Side-chain replacements in a minibinder against a Mycobacteriales twin-arginine translocation pathway signal protein

The target, a Mycobacteriales protein annotated as twin-arginine translocation pathway signal: MAAAGTAYATVYRDDVATSAESAHDVVAAADDGTVALLSYSPKSLDADLAKGQSHLTGQFLTYYKEFTTKVVKPAATENNVETKAQVIRSAVSRLSADDAQVLSFVNQSTTSKTKPEPELTSSSVKISLQRVNGEWLISSFDPV

The starting binder, 77 residues long: SHIYYAKFYYALLPPPDPKTLKRIIEFFVDLAKGESEEEKEELERALRRAIREDIDDPEEVEELEKFLEELMKEARQ

Modelled complex:
Amino acid sequence: MAAAGTAYATVYRDDVATSAESAHDVVAAADDGTVALLSYSPKSLDADLAKGQSHLTGQFLTYYKEFTTKVVKPAATENNVETKAQVIRSAVSRLSADDAQVLSFVNQSTTSKTKPEPELTSSSVKISLQRVNGEWLISSFDPV
Amino acid sequence: SHIYYAKFYYALLPPPDPKTLKRIIEFFVDLAKGESEEEKEELERALRRAIREDIDDPEEVEELEKFLEELMKEARQ
Repeated sequence: MAAAGTAYATVYRDDVATSAESAHDVVAAADDGTVALLSYSPKSLDADLAKGQSHLTGQFLTYYKEFTTKVVKPAATENNVETKAQVIRSAVSRLSADDAQVLSFVNQSTTSKTKPEPELTSSSVKISLQRVNGEWLISSFDPV
Repeated sequence: SHIYYAKFYYALLPPPDPKTLKRIIEFFVDLAKGESEEEKEELERALRRAIREDIDDPEEVEELEKFLEELMKEARQ
């Protein structure tokens, strides 16, 4: 009785983790993480970068922390940089129980002290995600 | 490879001024010190392209390219 119930719950959780619902969760995590790691303003820079970090894992998190500390913070402060990202389209290209990849098309709008009019940029990116303690976190962010 | 990180910084910053680009160069060259010669060459090409695309003043371009070359020489020692 107890063994059968335990086996059912374990198998059922695994099925849900690789279902269409998992694909939706992965896309949402990739989209939210992309916006967070590519959006900041001088008014809230420390909080914005910390929010970006909260979506990341692994060596990419370590790299993002170092690059934002050594380059982005001084540059954004000195040049009054503000940038906002929007995911235009994204789709899962690979999905497993604990790893996923998402292909995304991303627009950004950026202003700075020397370029106060918004500069619009577009990029296509391959986003790798890992499931860590039940959360999908970004482990790489690769231009394509 | 650390090369795609060099391309990634464009998503985090507007086209940088010369001072910011020096910080970018220093960061990625330091990161590349343990990489293969092929990866160092690829990084150098990417950073040189960034200098030429983002910096309008030819004198500043030459100064930054010289800075890049000097740092890459040190990284190869």

The target site has a helical part, carrying F60, Y63, F67, V71 and V72 alongside the charged E66, K70 and E78, and a strand part that includes Q108, S123, V125 and F141 to P143. The binder meets it with two helices and the loop between them.

All structures and effects here are computational: prediction, not an assay, decides each outcome. Every round makes replacements in the incumbent, the best binder so far, and is judged against it.

Round 1. Carrying K to Y at position 19 and F to G at position 28, the design is probably a far weaker binder than the incumbent. In the binder's second helix, Y19 rests against target E78 and N79 but cannot keep the lysine's salt bridge to E78. G28 gives up the packing on target Y63 and F67, and glycine may also loosen the helix. The starting design remains the incumbent.

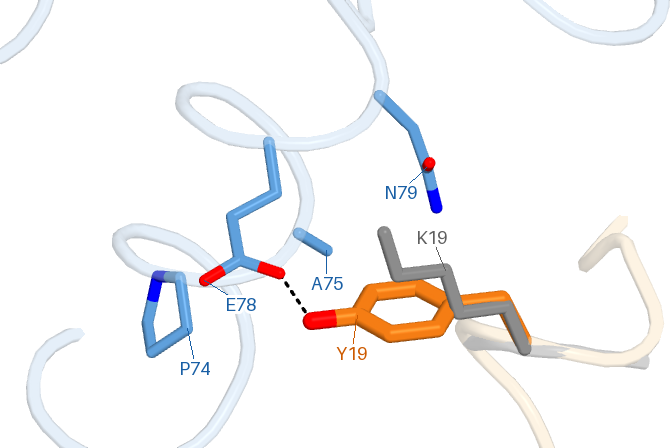
K to Y at position 19 near target E78 and N79, with the old binder laid onto the new pose; in close-ups the old side chain is gray, the new one orange and target residues blue. Each close-up shows one of several predicted models, with close polar atoms joined by dashes; only those that persist from model to model count as bonds in the text.

Round 2. The variant with L to M at position 12 and F to W at position 27 is thought to be much less able to bind. In the first helix, binder L12 packs against target Y64, F67 and V72 and makes a backbone hydrogen bond to Y40; methionine trades all this for target L38. In the second helix, W27 loses target Y63 and E66. Both replacements are hydrophobic, so shape seems to matter. Neither is kept.

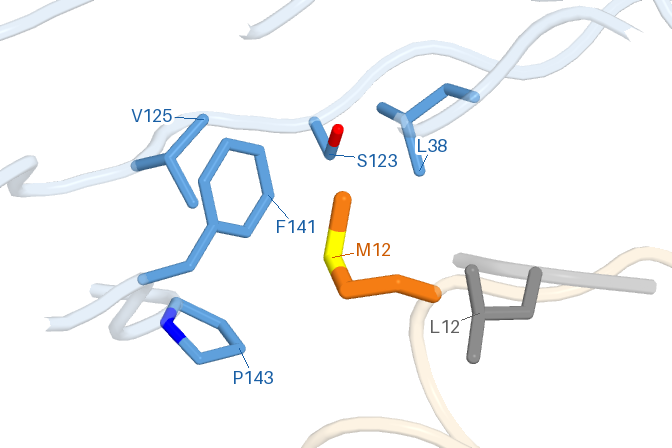
L to M at position 12 near target L38, V125 and F141, with the old binder laid onto the new pose.

Round 3. Benchmarked against the incumbent, the variant with L to F at position 12 and P to E at position 14 ranks lower for predicted binding. F12 also exchanges the leucine's partners for target L38. In the binder's loop, proline lies against target V81 and T110, whereas glutamate only grazes T110. The incumbent stands.

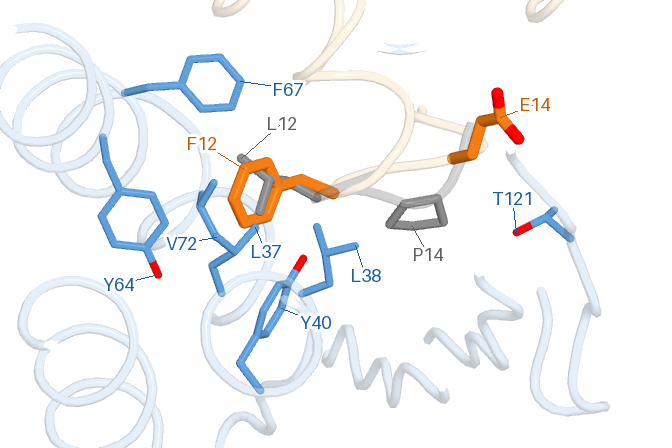
L to F at position 12 and P to E at position 14, with target L38, Y40, Y64 and F67.

Round 4. Incorporating Y to E at position 4 and P to K at position 14 is expected to reduce affinity. Binder Y4, early in the first helix, leans on target D142; glutamate finds no lasting partner, perhaps because the two acids repel. K14 makes a backbone hydrogen bond to target T110 but loses the proline's packing. Both are discarded.

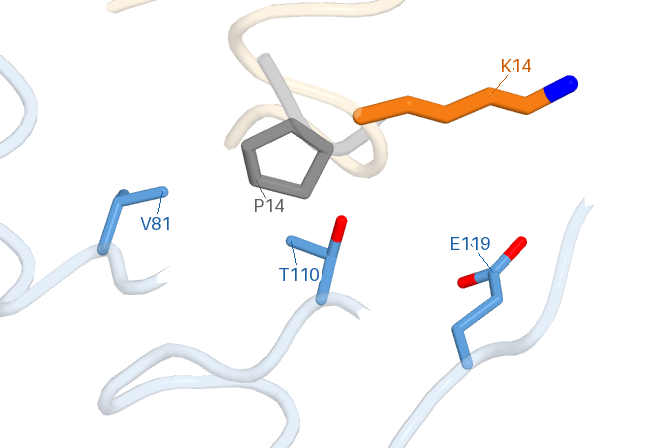
P to K at position 14, with target V81, T110 and E119.

Round 5. The predicted summary for F to V at position 8 and F to I at position 28 is a setback. Binder F8 sits against target F60 and F141, and binder F28 against target Y63 and F67. The smaller, branched replacements make only glancing contacts, which suggests that they leave hydrophobic surface uncovered. The incumbent is unchanged.

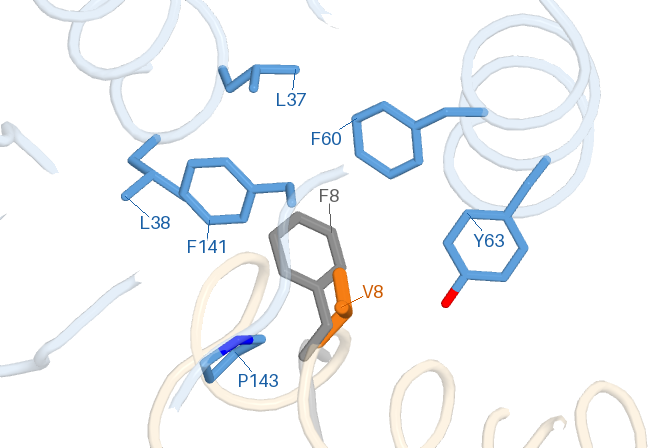
F to V at position 8, with target F60, Y63, F141 and P143.

Round 6. Carrying Y to H at position 5 and L to R at position 12, the design probably binds far more weakly than the incumbent. In the first helix, H5 loses the tyrosine's packing on target F60 and Y63. R12 contacts target L38 in place of the leucine's partners, whose largely nonpolar surface presumably suits a charge poorly. Neither is carried forward.

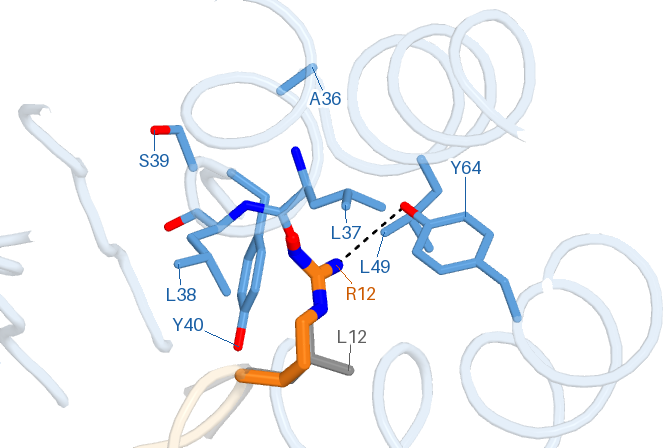
L to R at position 12, with target L38, Y40 and Y64.

Round 7. Replacing Y with I at position 5 and L with G at position 12 is thought to leave the binder less able to bind. I5 has no stable target contact, and G12, lacking a side chain, merely brushes target L38 and Q108. The backbone hydrogen bond from binder A11 to target Q108 also disappears. The pair is dropped.

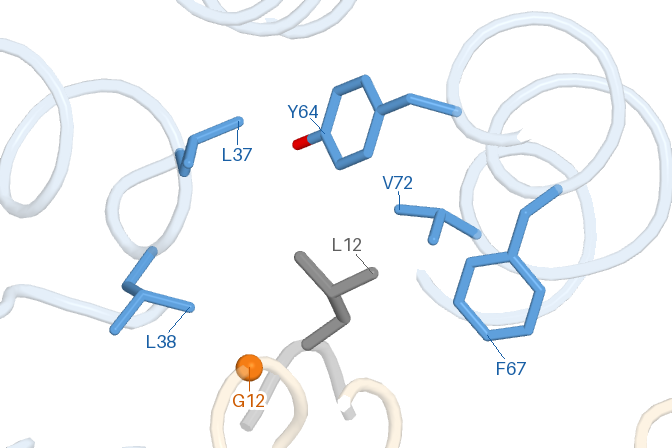
L to G at position 12, with target L38, Y64, F67 and V72.

Round 8. Set against the incumbent, the variant with Y to F at position 9 and I to R at position 24 ranks far lower for predicted binding. F9, in the first helix, keeps target F67 and adds Y63. R24, in the second, loses the isoleucine's packing on target V71. A charge beside this hydrophobic patch is a plausible cause, though it is not tested alone. The incumbent stays.

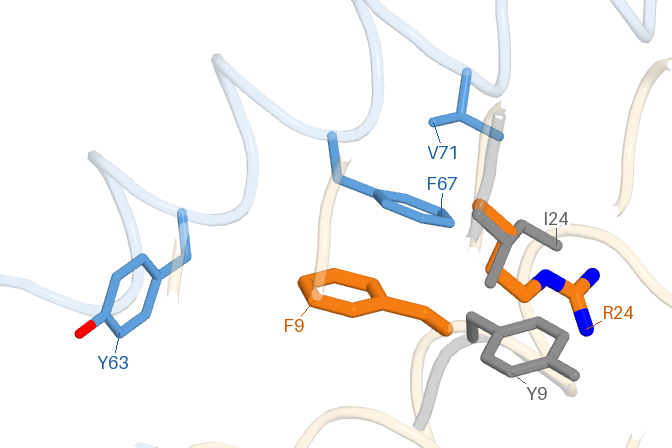
Y to F at position 9 and I to R at position 24, with target Y63, F67 and V71.

Round 9. Incorporating Y to F at position 9 and F to Y at position 27 is predicted to lower affinity. F9 again reaches target Y63, as does binder H2, but binder positions 27 and 28 both lose it. Removing one hydroxyl and adding another thus appears enough to rearrange the packing around that ring. Neither replacement is retained.

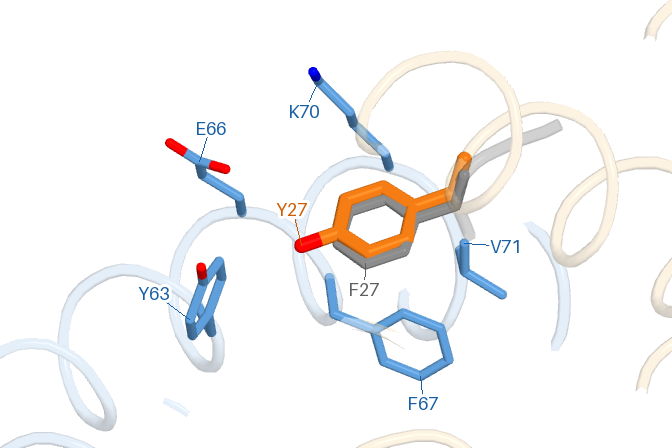
F to Y at position 27, with target Y63, E66, F67, K70 and V71.

Round 10. For R to H at position 23 and F to M at position 27, the computed verdict is a large setback. Binder R23, in the second helix, lies on target P74 and forms a salt bridge with E78; the shorter, mostly neutral histidine does neither. M27 retains target Y63, E66 and F67 but not K70 or V71. Both are set aside.

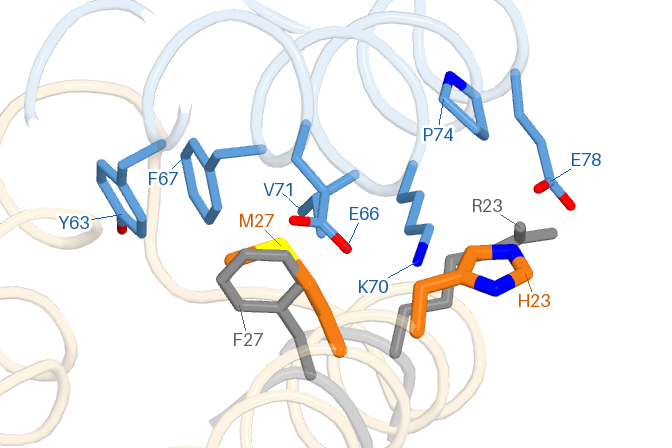
R to H at position 23 and F to M at position 27, with target F67, K70, V71, P74 and E78.

Round 11. Carrying F to A at position 8 and D to F at position 17, the design is probably a weaker binder than the incumbent. F17 gives the loop new packing on target N79 and V81. However, A8 is too short to cover target F60, and the binder's backbone hydrogen bonds to target Y40 and Q108 are lost. The losses apparently outweigh the gain, and the incumbent holds.

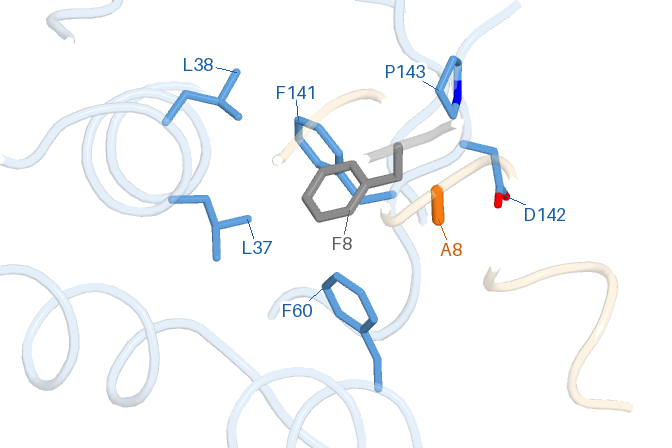
F to A at position 8, with target F60, F141, D142 and P143.

Round 12. The variant with F to K at position 8 and R to A at position 23 is thought to be far less able to bind. K8 lies along target F141 and D142 but leaves F60, while A23 cannot form the salt bridge to target E78. The same backbone hydrogen bonds break as in round 11. Neither replacement survives.

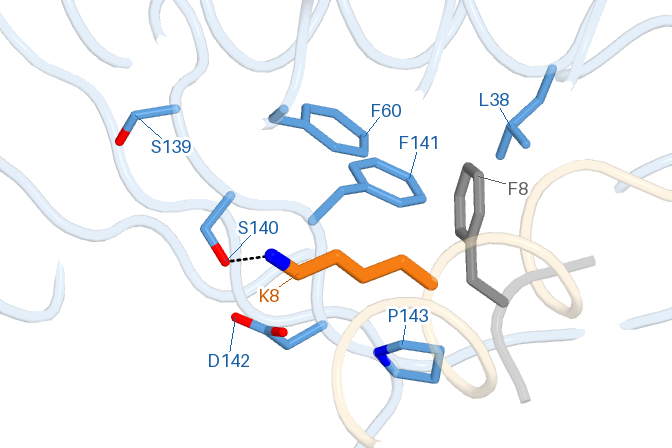
F to K at position 8, with target F60, F141 and D142.

Round 13. Compared with the incumbent, the variant with L to P at position 12 and L to I at position 13 ranks much lower for modelled binding. I13, in the loop, adds target F67 and V71, but P12 makes only faint contacts and the whole binder shifts. Proline lacks an amide hydrogen and may distort the end of the first helix. The starting design stays in place.

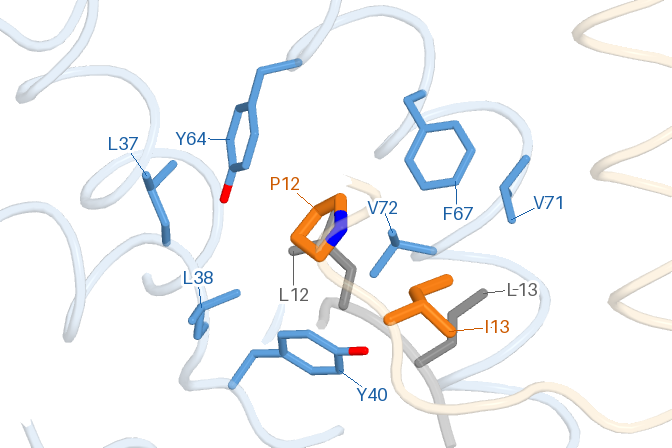
L to P at position 12 and L to I at position 13, with target Y40, F67, V71 and V72.

Round 14. Incorporating F to Y at position 8 and L to M at position 31 is expected to leave affinity about the same. Y8 settles on target P143 instead of F60 and F141, and M31, in the second helix, loses the leucine's contact with target Y63. These particular contacts therefore seem dispensable, at least with a large ring at position 8. The incumbent is retained.

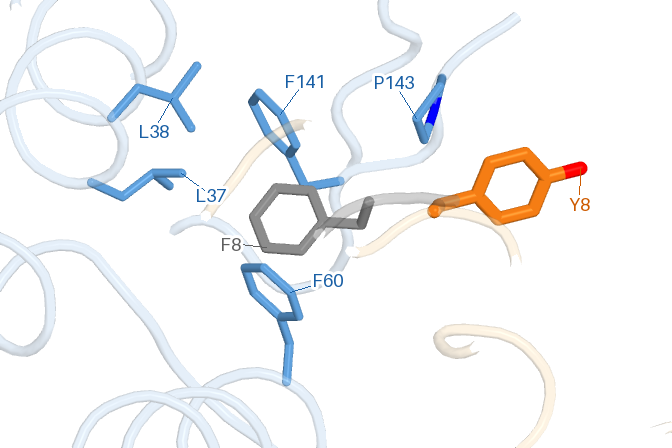
F to Y at position 8, with target F60, F141 and P143.

Round 15. The predicted result for F to V at position 8 and F to I at position 27 is a severe setback. No reliable binding arrangement emerges, so contacts cannot explain the outcome. Chemically, each binder helix has exchanged an aromatic ring for a smaller, branched side chain. Both replacements are dropped.

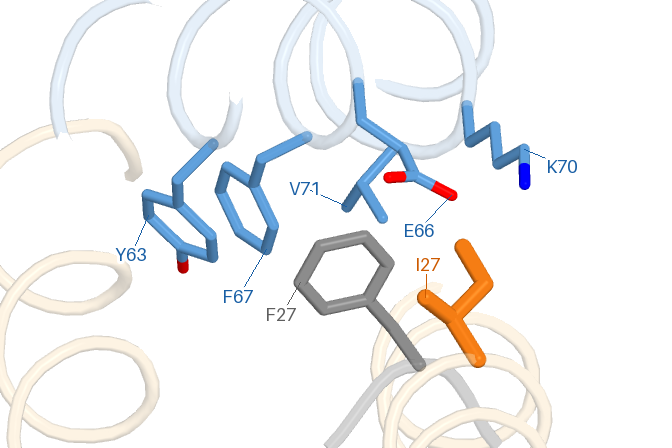
F to I at position 27, with target Y63, E66, F67, K70 and V71.

Round 16. Carrying P to Y at position 15 and F to I at position 27, the design is probably much weaker at binding than the incumbent. Y15 extends the loop's packing to target K115, E119 and T121, but I27 keeps only target K70 from the phenylalanine's broad footprint. Every variant lacking F27 has fared worse, which points to a close fit, although each carries a second replacement. The incumbent stands.

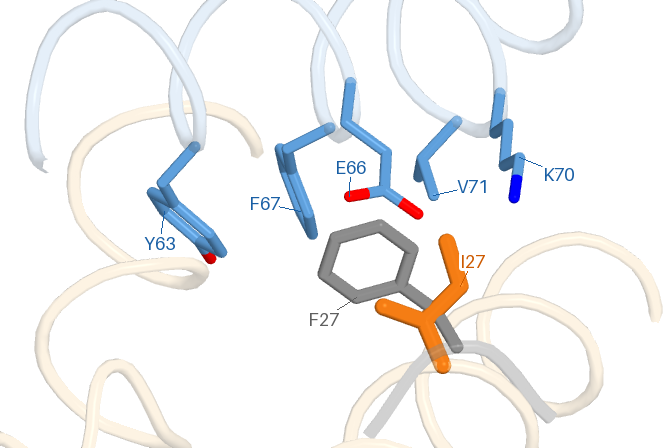
F to I at position 27, beside target Y63, F67, K70 and V71.

Round 17. The variant with F to I at position 8 and A to F at position 11 is thought to be better able to bind. F11, in the first helix, keeps the backbone hydrogen bond to target Q108 and spreads its ring over target L38, S123, V125, F141 and P143, a mostly nonpolar surface that alanine cannot fill. I8 contacts target F60 and Y63. The new ring is the likelier source of the gain, but the replacements are not tested separately. Both enter the new incumbent.

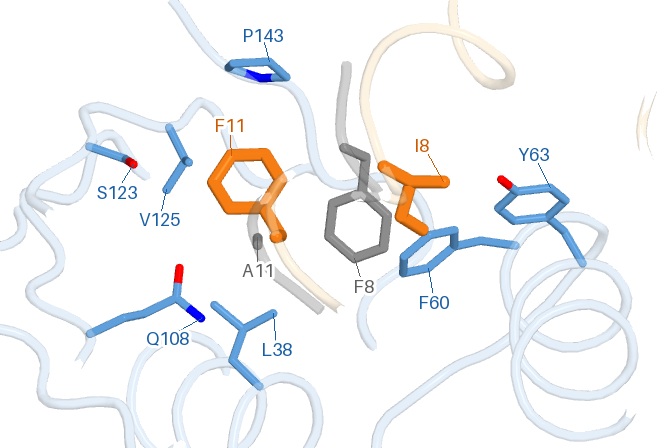
F to I at position 8 and A to F at position 11, with target L38, F60, Y63, Q108, V125 and P143.

Round 18. Benchmarked against this incumbent, the variant with Y to M at position 5 and K to R at position 7 ranks about equally for predicted binding. In this background, binder Y5 only skims target Y63, and binder K7 only skims target P143. Neither replacement holds a contact, but there is apparently little to lose. The round 17 design remains.

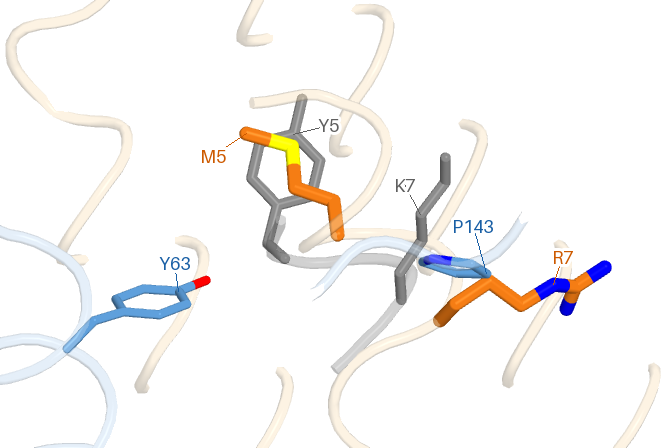
Y to M at position 5 and K to R at position 7, with target Y63 and P143.

Round 19. Incorporating A to L at position 6 and L to R at position 31 is predicted to boost affinity. R31 leaves target Y63 to pack against E66 and form a salt bridge with it, despite the like charge of target K70 nearby. Position 6 has no persistent target contact before or after, so any effect there is presumably indirect. Binder Y4 also gains hydrogen bonds to target D142 and the backbone of F141. The salt bridge may explain the gain, but is not isolated. Both replacements are kept.

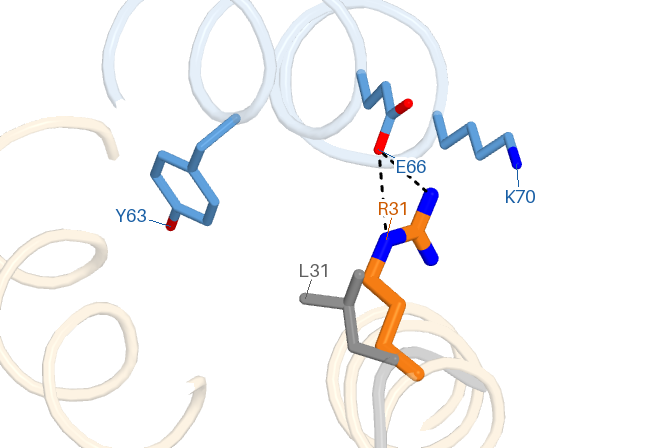
L to R at position 31, with target Y63, E66 and K70.

The best design overall comes from round 19. It differs from the start by L6, I8, F11 and R31, has a confidently modelled interface and is predicted to bind better.

The final sequence: SHIYYLKIYYFLLPPPDPKTLKRIIEFFVDRAKGESEEEKEELERALRRAIREDIDDPEEVEELEKFLEELMKEARQ

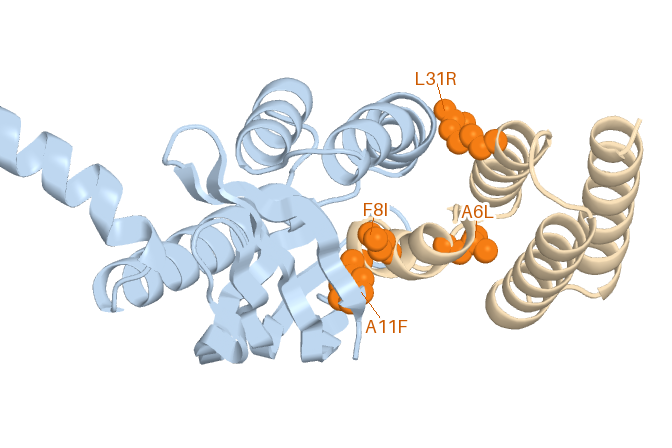
The final complex, with the target pale blue, the binder pale orange and side chains that differ from the start as orange spheres.

The predictions favor a closely fitted hydrophobic center. Binder L12 lies against target Y64 and F67, binder F27 spans the target helix from Y63 to V71, and binder Y9, I24 and F28 pack around target F67. An aromatic ring at position 11 covers the target's strands, paired with isoleucine at position 8, while the backbone at positions 11 and 12 hydrogen-bonds to target Q108 and Y40. At the edges, the predictions favor binder Y4 and P14, with long, positive side chains facing the target's acids: K19 and R23 toward E78, and R31 toward E66.

They disfavor replacing L12 or F27, even with other hydrophobic residues, shrinking position 28, reducing position 8 to valine or alanine, and placing charge at positions 8, 12 or 24. Extra loop contacts do not appear to make up for a damaged center. Because every round pairs two replacements, each preference for a single position remains an inference.